Scientist: The target is a putative PIN-family toxin component of a toxin-antitoxin system from Candidatus Altarchaeota.
Target sequence: MVTVVVDTNLFIAGRFNTQSSSNKILDWVVEGTVSAVYSPQIKDENLFILQKVNPPRDFVDKIFKYYNCPHNTLVRPKKRTSACQDKSDNRYLEAAVEGGADYVISNDHHLLDIGEYCGVKILRPGEFTRKIQRKVVVE
Starting binder, a 79-residue minibinder: DEEEDDDDEDLADQIFIYLFYLLLAEESGGSSRRDRRLIRKIIRLIRKLSRRRHYRKYWEWIYNAIRFVLRRFRRRRRQ

Here is the predicted structure of the unmutated complex.
Amino acid sequence: MVTVVVDTNLFIAGRFNTQSSSNKILDWVVEGTVSAVYSPQIKDENLFILQKVNPPRDFVDKIFKYYNCPHNTLVRPKKRTSACQDKSDNRYLEAAVEGGADYVISNDHHLLDIGEYCGVKILRPGEFTRKIQRKVVVE
Amino acid sequence: DEEEDDDDEDLADQIFIYLFYLLLAEESGGSSRRDRRLIRKIIRLIRKLSRRRHYRKYWEWIYNAIRFVLRRFRRRRRQ
């Protein structure tokens, strides 16, 4: 099963654009098509930002399911990194390495410019959805 | 072309997200240094979006999404 770390911004994009690749990825995590890794810091930030946008009930239910899926993993990274120029984005890399994720999914150029970190590849939401859709089609 | 549409959609989403963070900073008495960084990022992405063939539909979407957020924040703002 493919394992990802999801950038907080995908939740914002999914909240306001239900047709987005970001929202599709969130649905795949909730459905069990992919597994997610997150840290308490990542979770707390997501919940804080989502409160600010007053999400509709169906999106709140999705977020609740996301954080209660048994195939998702909460990690508490012990090793820190400074690989990303934007210091706040290093938490995604730290969680990805600690949890053994295959990808970090983000639209942030500071993360995307890294390309790959400790075996973890960094992809845009659209790139990731195309990659997974090819995999599902090939039975 | 679906790959161009996905890239343009990701670009539009990112413009909206940076604008959203500016609005959050305004609500909480934010930092002028962070605001300048966000504004530079927004300007760069707007220039990219302006060169896409279908930029008008994405701009309309961004405008409507920002209006929604502004209505939410205006309820909390007092003069």
């Amino acid at each position: 099963m493919v394992t990802v770390v999801v950038d907080t911004n995908l939740f914002i994009a999914g909240r306001f654009n239900t047709q987005s690749s970001s929202n599709k990825i969130l649905d795949w995590v909730v459905e069990g098509t992919v597994s997610a890794v997150y840290s308490p810091q990542i979770k707390d930030e997501n919940l804080f930002i989502l409160q600010k946008v007053n999400p509709p009930r169906d999106f709140v239910d999705k977020i609740f399911k996301y954080y209660n899926c048994p195939h998702n993993t909460l990690v508490r990274p012990k090793k820190r990194t400074s690989a990303c120029q934007d210091k706040s984005d290093n938490r995604y890399l730290e969680a990805a390495v600690e949890g053994g994720a295959d990808y970090v999914i983000s639209n942030d150029h500071h993360l995307l410019d890294i390309g790959e970190y400790c075996g973890v590849k960094i992809l845009r939401p659209g790139e990731f959805t195309r990659k997974i859709q090819r995999k599902v089609v090939v039975e | 072309d679906e790959e161009e549409d996905d890239d343009d959609e990701d670009l539009a989403d990112q413009i909206f997200i940076y604008l959203f963070y500016l609005l959050l900073a305004e609500e909480s008495g934010g930092s002028s240094r962070r605001d300048r960084r966000l504004i530079r990022k927004i300007i760069r992405l707007i220039r990219k979006l302006s060169r896409r063939r279908h930029y008008r539909k994405y701009w309309e979407w961004i405008y409507n999404a920002i209006r929604f957020v502004l209505r939410r924040f205006r309820r909390r703002r007092r003069q």
Structures and effects alike are computed, not measured: each mutation is judged by how a structure prediction model rates the interface with and without it. The first step is Q14N + I17Q on helix 1 with F68L + V69A on helix 3. What happens?

Colleague: Together they are predicted to be deleterious. In the starting design, Gln14 packs on the target's Asn107, Ile17 on Asn9 and Ile12, Phe68 on Arg15 and Phe16, and Val69 on Phe16. With the mutations, the model no longer settles on a binding mode, so there are no new contacts to read. A likely reason is lost greasy surface, since I17Q puts a polar side chain against Ile12 and V69A shrinks another contact. The four aren't separated, and the working design stays as it was.

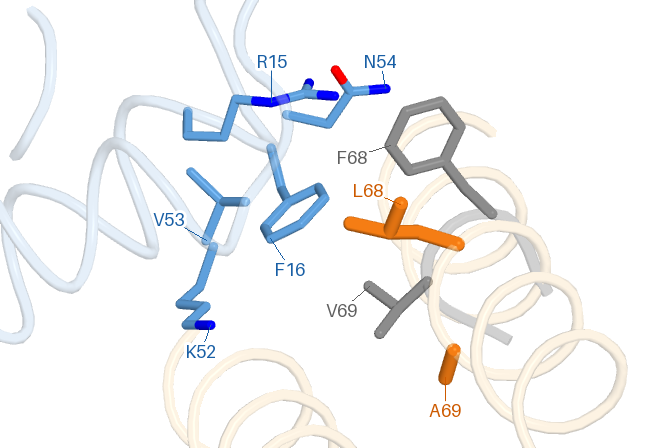
F68L + V69A on the binder, old side chains gray and new ones orange, near target residues Arg15, Phe16 and Val53 in blue. The close-ups each come from a single predicted structure, whose polar contacts are dashed; the text goes by what most predictions agree on, which may be fewer bonds.

Scientist: Next, D10V + F16D + E27G on helix 1, plus K41R on helix 2?

Colleague: A predicted loss, and again no settled binding mode. Asp10 packs on the target's Asn107 and Pro125, and its side chain hydrogen-bonds to the backbone of Gly126; valine can't make that bond. The binder's Phe16 sits on the target's Ile12 and Phe16, where aspartate would put a charge against greasy side chains, which may be the larger problem. Glu27 and Lys41 have no firm contacts to lose. None of the four is carried forward.

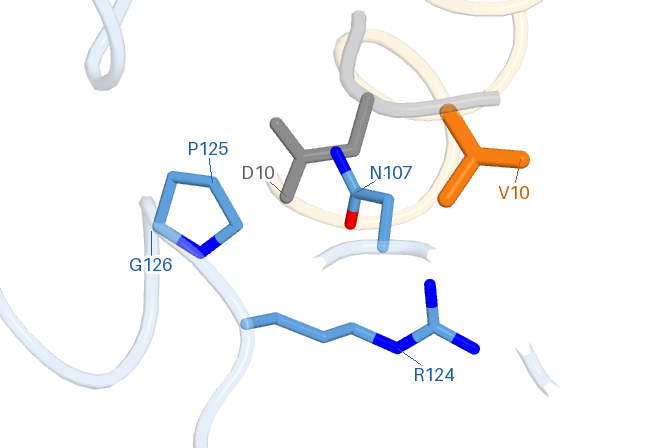
D10V on the binder, with target residues Asn107, Arg124, Pro125 and Gly126.

Scientist: Then a single mutation on helix 1, I17V?

Colleague: This one is predicted to be beneficial, and with nothing else changed the gain belongs to I17V. Val17 still packs on the target's Asn9 and Ile12, so a slightly smaller greasy side chain seems to suit the spot. Nearby, Phe20 picks up the target's Phe16 and Lys52, while Phe68 lets go of Arg15. I17V joins the working design.

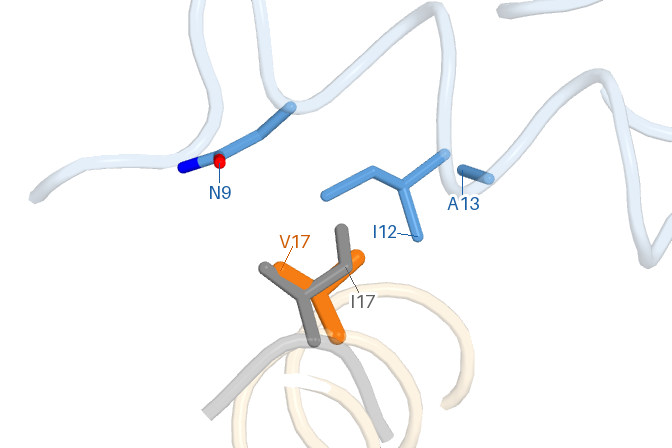
I17V on the binder, beside target residues Asn9, Ile12 and Ala13.

Scientist: On top of that, D13I on helix 1 and F68T on helix 3?

Colleague: A large predicted loss, with the binding mode unsettled. Asp13 packs on the target's Ala13 and hydrogen-bonds to Asn17, and isoleucine can't replace that bond. Phe68 packs on the target's Phe16, and threonine is smaller and not aromatic. Either change could plausibly hurt, but the step doesn't say which matters more. Both are dropped.

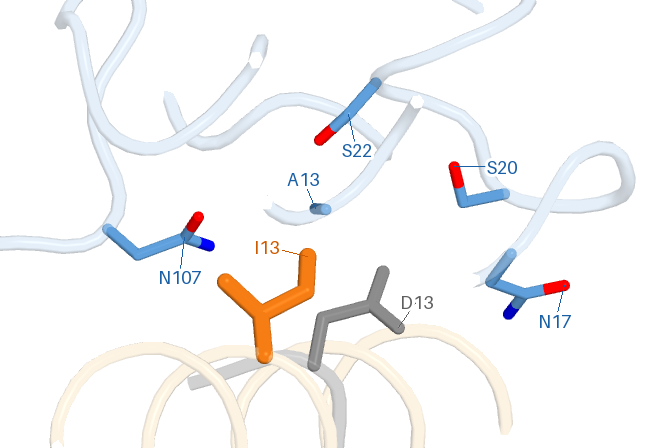
D13I on the binder, with target residues Ala13, Asn17, Ser20, Ser22 and Asn107.

Scientist: What about F20V + L24I, both on helix 1?

Colleague: The pair is predicted to be beneficial. Phe20 touches the target's Ile12, Phe16, Lys52 and Val53; Val20 keeps all but Lys52. Ile24 holds Lys52, as Leu24 did, and adds Phe48. The binder also shifts: Glu9 now hydrogen-bonds to the backbone of Ser21, while Asp10 and Asp13 lose their hydrogen bonds. Perhaps the smaller side chains allow a better fit, though the shift makes that hard to pin down. Both mutations stay.

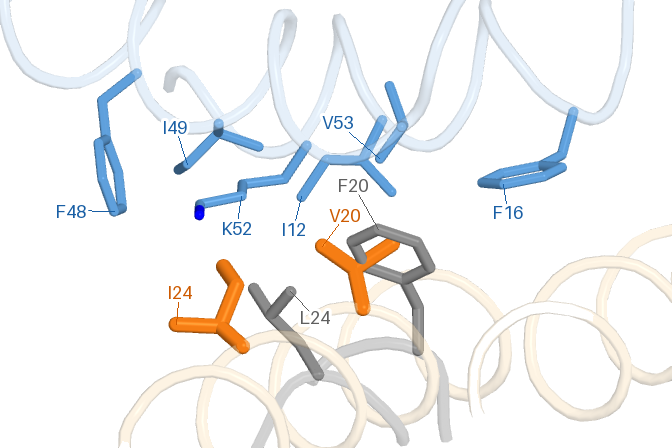
F20V + L24I on the binder, near target residues Ile12, Phe16, Phe48, Lys52 and Val53.

Scientist: Now D6L + D10R on helix 1, with W61I + R76F on helix 3?

Colleague: Another predicted gain, and all four are carried forward. Asp6 has a salt bridge with the target's Arg130; Leu6 gives that up but packs on Gly126 and Arg130. Asp10 has a salt bridge with Arg124; Arg10 packs on Asn107 and Arg124 instead, despite bringing like charges close. Trp61 touches Phe16, Asn17 and Gln19, and Ile61 only Asn17. Residue 76 has no steady contact either way. The contacts don't show which mutation brings the gain.

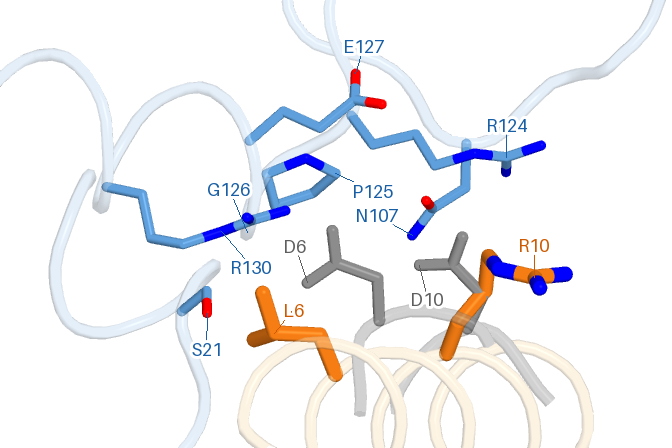
D6L + D10R on the binder, with target residues Asn107, Arg124, Gly126 and Arg130.

Scientist: Next a lone E9D on helix 1?

Colleague: Predicted to be deleterious. Glu9 packs on the target's Ser20 and Ser21, and its side chain hydrogen-bonds to Ser21 and to that residue's backbone. Asp9 has the same charge but only grazes this loop, probably because its side chain is shorter. Glutamate stays.

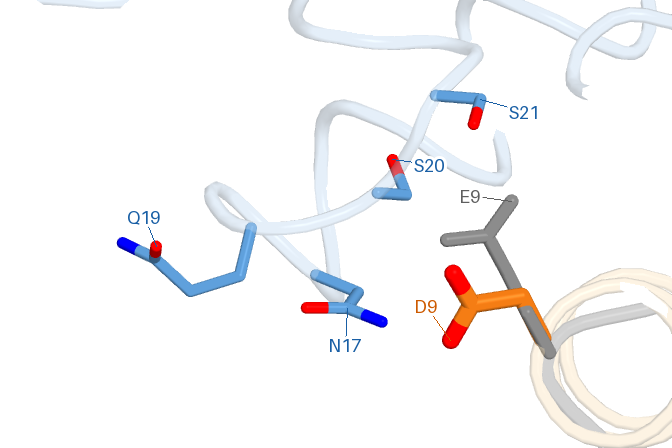
E9D on the binder, beside target residues Asn17, Gln19, Ser20 and Ser21.

Scientist: And I43R on helix 2?

Colleague: Neutral, by the prediction. Neither Ile43 nor Arg43 has a steady contact with the target, which fits the lack of effect. The mutation isn't kept.

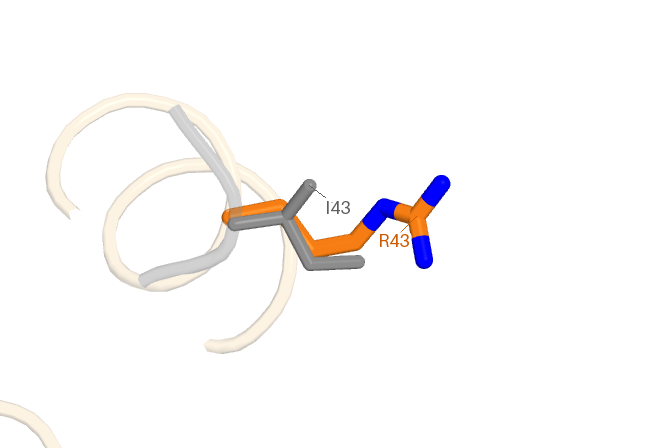
I43R on the binder, with no target residue close enough to be drawn.

Scientist: F16W + L23W, both on helix 1?

Colleague: A large predicted loss, and the binding mode is no longer settled. The binder's Phe16 packs on the target's Phe16, while Leu23 only skims Lys52. Tryptophan is aromatic too, so size may be the trouble, but the step doesn't separate the two positions. The working design is unchanged.

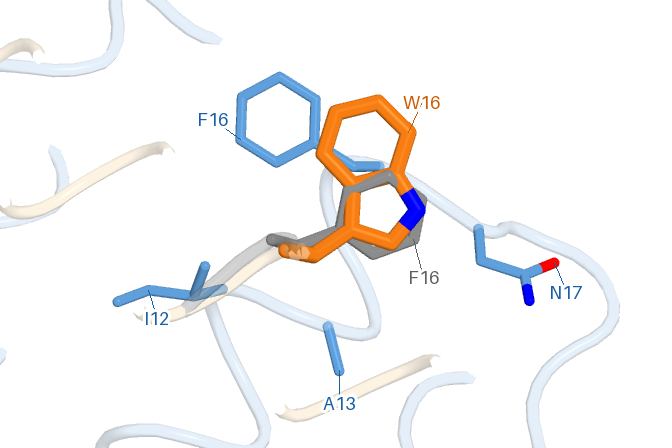
F16W on the binder, near target residues Ile12, Ala13, Phe16 and Asn17.

Scientist: Then E2N + E9V on helix 1, with I61K + A65M on helix 3?

Colleague: Strongly deleterious, by the prediction, with no settled binding mode. Valine can't make Glu9's hydrogen bonds to the target's Ser21, which is one likely cause. E2N removes a negative charge near Arg130 and Arg134. Ile61 packs on Asn17 and Ala65 on Phe16, so those contacts are disturbed too. All four are rejected.

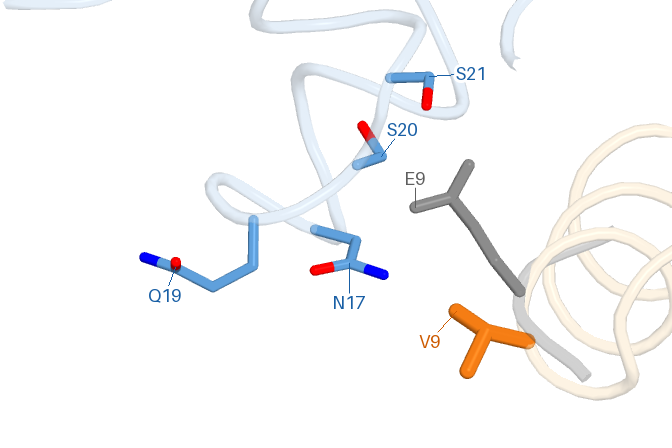
E9V on the binder, with target residues Asn17, Gln19, Ser20 and Ser21.

Scientist: E9P + Y21W, on helix 1 again?

Colleague: Once more a large predicted loss and an unsettled binding mode. Proline can't make Glu9's side-chain hydrogen bonds to Ser21, and it tends to disrupt helices. Tyr21 hydrogen-bonds to the target's Asn9, a contact Y21W also puts at risk. Neither mutation is kept.

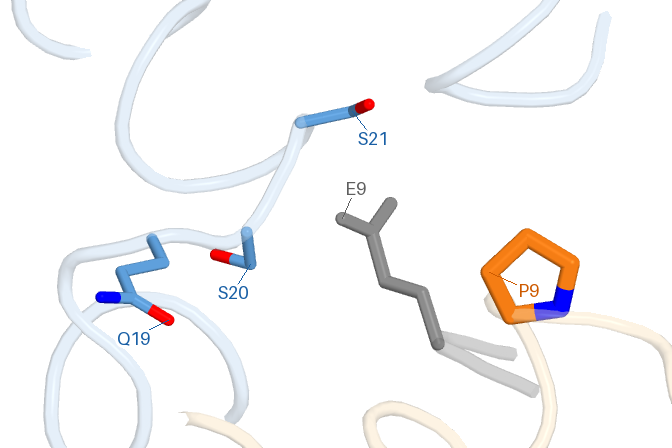
E9P on the binder, beside target residues Gln19, Ser20 and Ser21.

Scientist: Next, E2Y + L6F + E27V on helix 1 and F68Y on helix 3?

Colleague: The model still places the binder, yet predicts a large loss. Phe6 packs on the target's Gly126 and Arg130 just as Leu6 does. Tyr68 keeps Phe16 and hydrogen-bonds to the backbone of Val53, but no longer packs on Val53 or Asn54. The clearest cost is probably charge: Val27 can't form Glu27's salt bridge with Lys52, and E2Y removes a negative charge near Arg130. The working design stands.

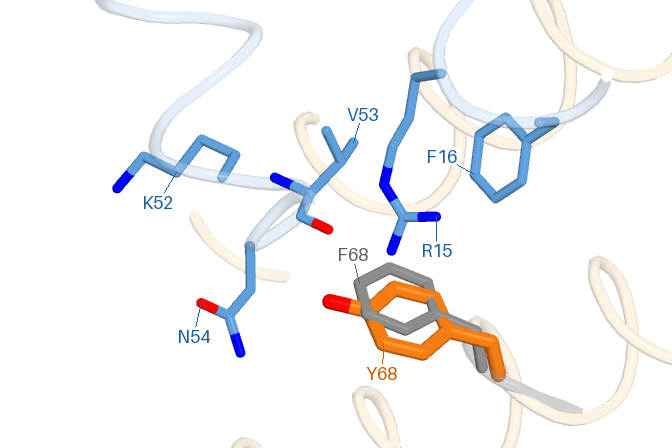
F68Y on the binder, near target residues Phe16, Val53 and Asn54.

Scientist: E3R + F16I on helix 1?

Colleague: Predicted to be neutral overall. Glu3 only grazes the target's Arg130, and Arg3 puts a like charge near it. Ile16 still packs on the target's Phe16, and Asp13 gains a hydrogen bond to Asn17. A small cost and a small benefit may cancel, but the pair can't show that. Neither is adopted.

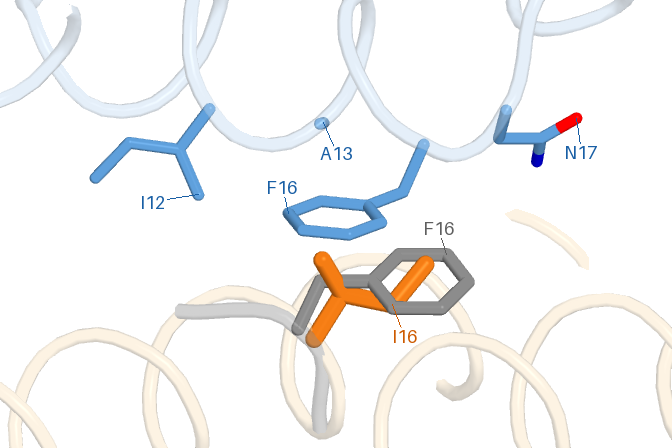
F16I on the binder, with target residues Ile12, Ala13, Phe16 and Asn17.

Scientist: The same F16I, now with R10F?

Colleague: Neutral again. Phe10 keeps Asn107 and Arg124, adds the target's Leu112, and removes the like charge beside Arg124. Ile16 holds the target's Phe16 as before. Those contacts look favorable, and they don't explain why no gain is predicted. The working design keeps Arg10 and Phe16.

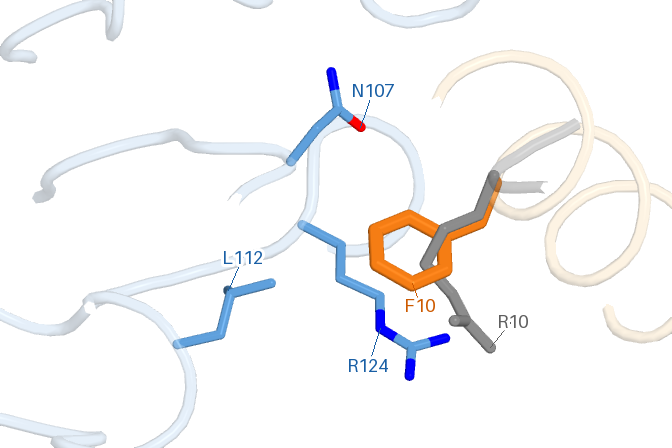
R10F on the binder, beside target residues Asn107, Leu112 and Arg124.

Scientist: Now F16Y + E27D on helix 1, with Y55P + I61W on helix 3?

Colleague: The set is predicted to be beneficial, and all four are carried forward. Tyr16 packs on the target's Ala13, Phe16 and Asn17, where Phe16 had only the target's Phe16. Trp61 reaches Asn17 and Gln19, more than Ile61 did. Asp27 keeps the salt bridge with Lys52, and residue 55 has no steady contact before or after. Glu3 also gains a salt bridge with Arg124. Broader aromatic contact is a plausible reason, but the credit is shared.

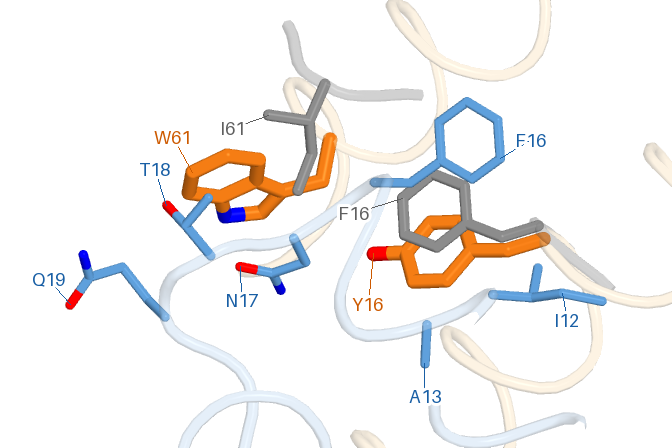
F16Y + I61W on the binder, near target residues Ala13, Phe16, Asn17 and Gln19.

Scientist: E9D has been tried alone before. What does it do in this new background?

Colleague: It is deleterious here as well, by the prediction. Glu9 hydrogen-bonds to Ser21 and its backbone, while Asp9 has no steady contact with the target. The shorter side chain again seems to fall short, so Glu9 remains.

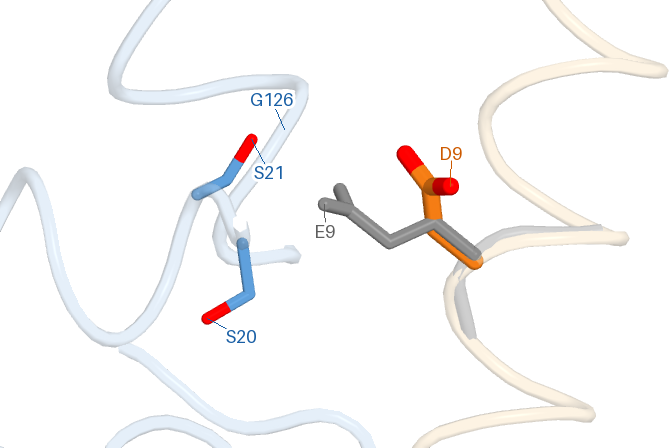
E9D on the binder in the newer working design, with target residues Ser20, Ser21 and Gly126.

Scientist: And E2K + E3M + D27E on helix 1, with F68M on helix 3?

Colleague: A large predicted loss. Glu2 has salt bridges with the target's Arg130 and Arg134; Lys2 brings a like charge close to Arg134 instead. Met3 loses Glu3's salt bridge with Arg124. Glu27 still pairs with Lys52, so that contact doesn't explain the loss. Met68 keeps Phe16 and Val53 but not Asn54. Lost charge pairing near the arginines is the likeliest reason, though F68M may contribute. All four are dropped.

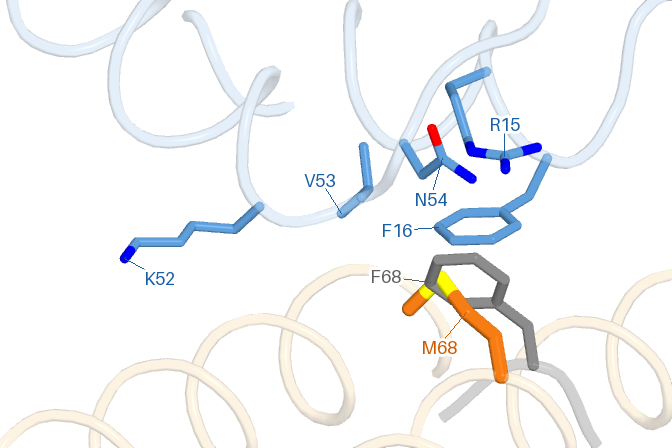
F68M on the binder, near target residues Phe16, Val53 and Asn54.

Scientist: So which design is best overall?

Colleague: The one that took in F16Y + E27D + Y55P + I61W, on top of the earlier gains. Its predicted gain over the start is large, and its modelled interface is confident.
Final sequence: DEEEDLDDERLADQIYVYLVYLLIAEDSGGSSRRDRRLIRKIIRLIRKLSRRRHPRKYWEWIYNAIRFVLRRFRRFRRQ

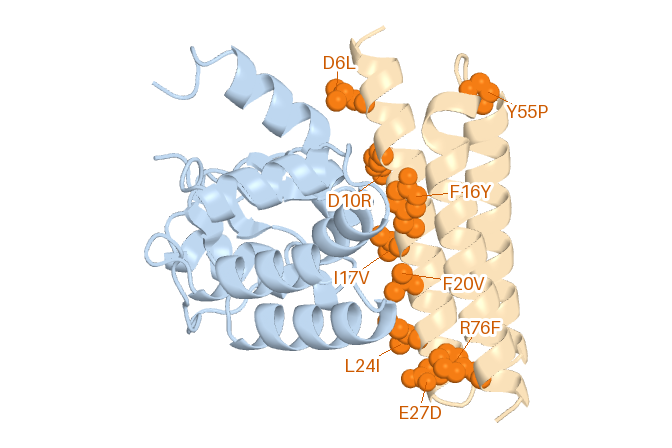
The whole final complex, target pale blue and binder pale orange, with side chains that differ from the start as orange spheres.

Scientist: What does this target want from a binder?

Colleague: The predictions favor a helix 1 that carries most of the interface, supported by a few helix 3 side chains.

Position 9 is the clearest case: glutamate, for the target's Ser21. Even aspartate is predicted to be worse, twice, on its own. At position 17, a small greasy side chain suits Asn9 and Ile12, and valine alone beats isoleucine.

The rest comes from grouped mutations, so it is less certain. Valine at 20 and isoleucine at 24 suit the patch around Ile12, Phe16, Val53 and Lys52. Position 16 favors a greasy or aromatic side chain against the target's Phe16: tyrosine sits in the best design, isoleucine looks neutral, and the sets with aspartate or tryptophan lose. On helix 3, phenylalanine at 68 is worth keeping, since every set that replaces it loses, and tryptophan at 61 fits beside Asn17 and Gln19.

Around Arg124, Arg130 and Arg134, the predictions favor negative charge at positions 2 and 3, with leucine at 6; position 10 tolerates either arginine or phenylalanine. An acid at 27 can pair with Lys52. What to avoid is a charge against the greasy patch, added positive charge at position 2, and the loss of the polar contacts made by Glu9, Asp13 and Tyr21.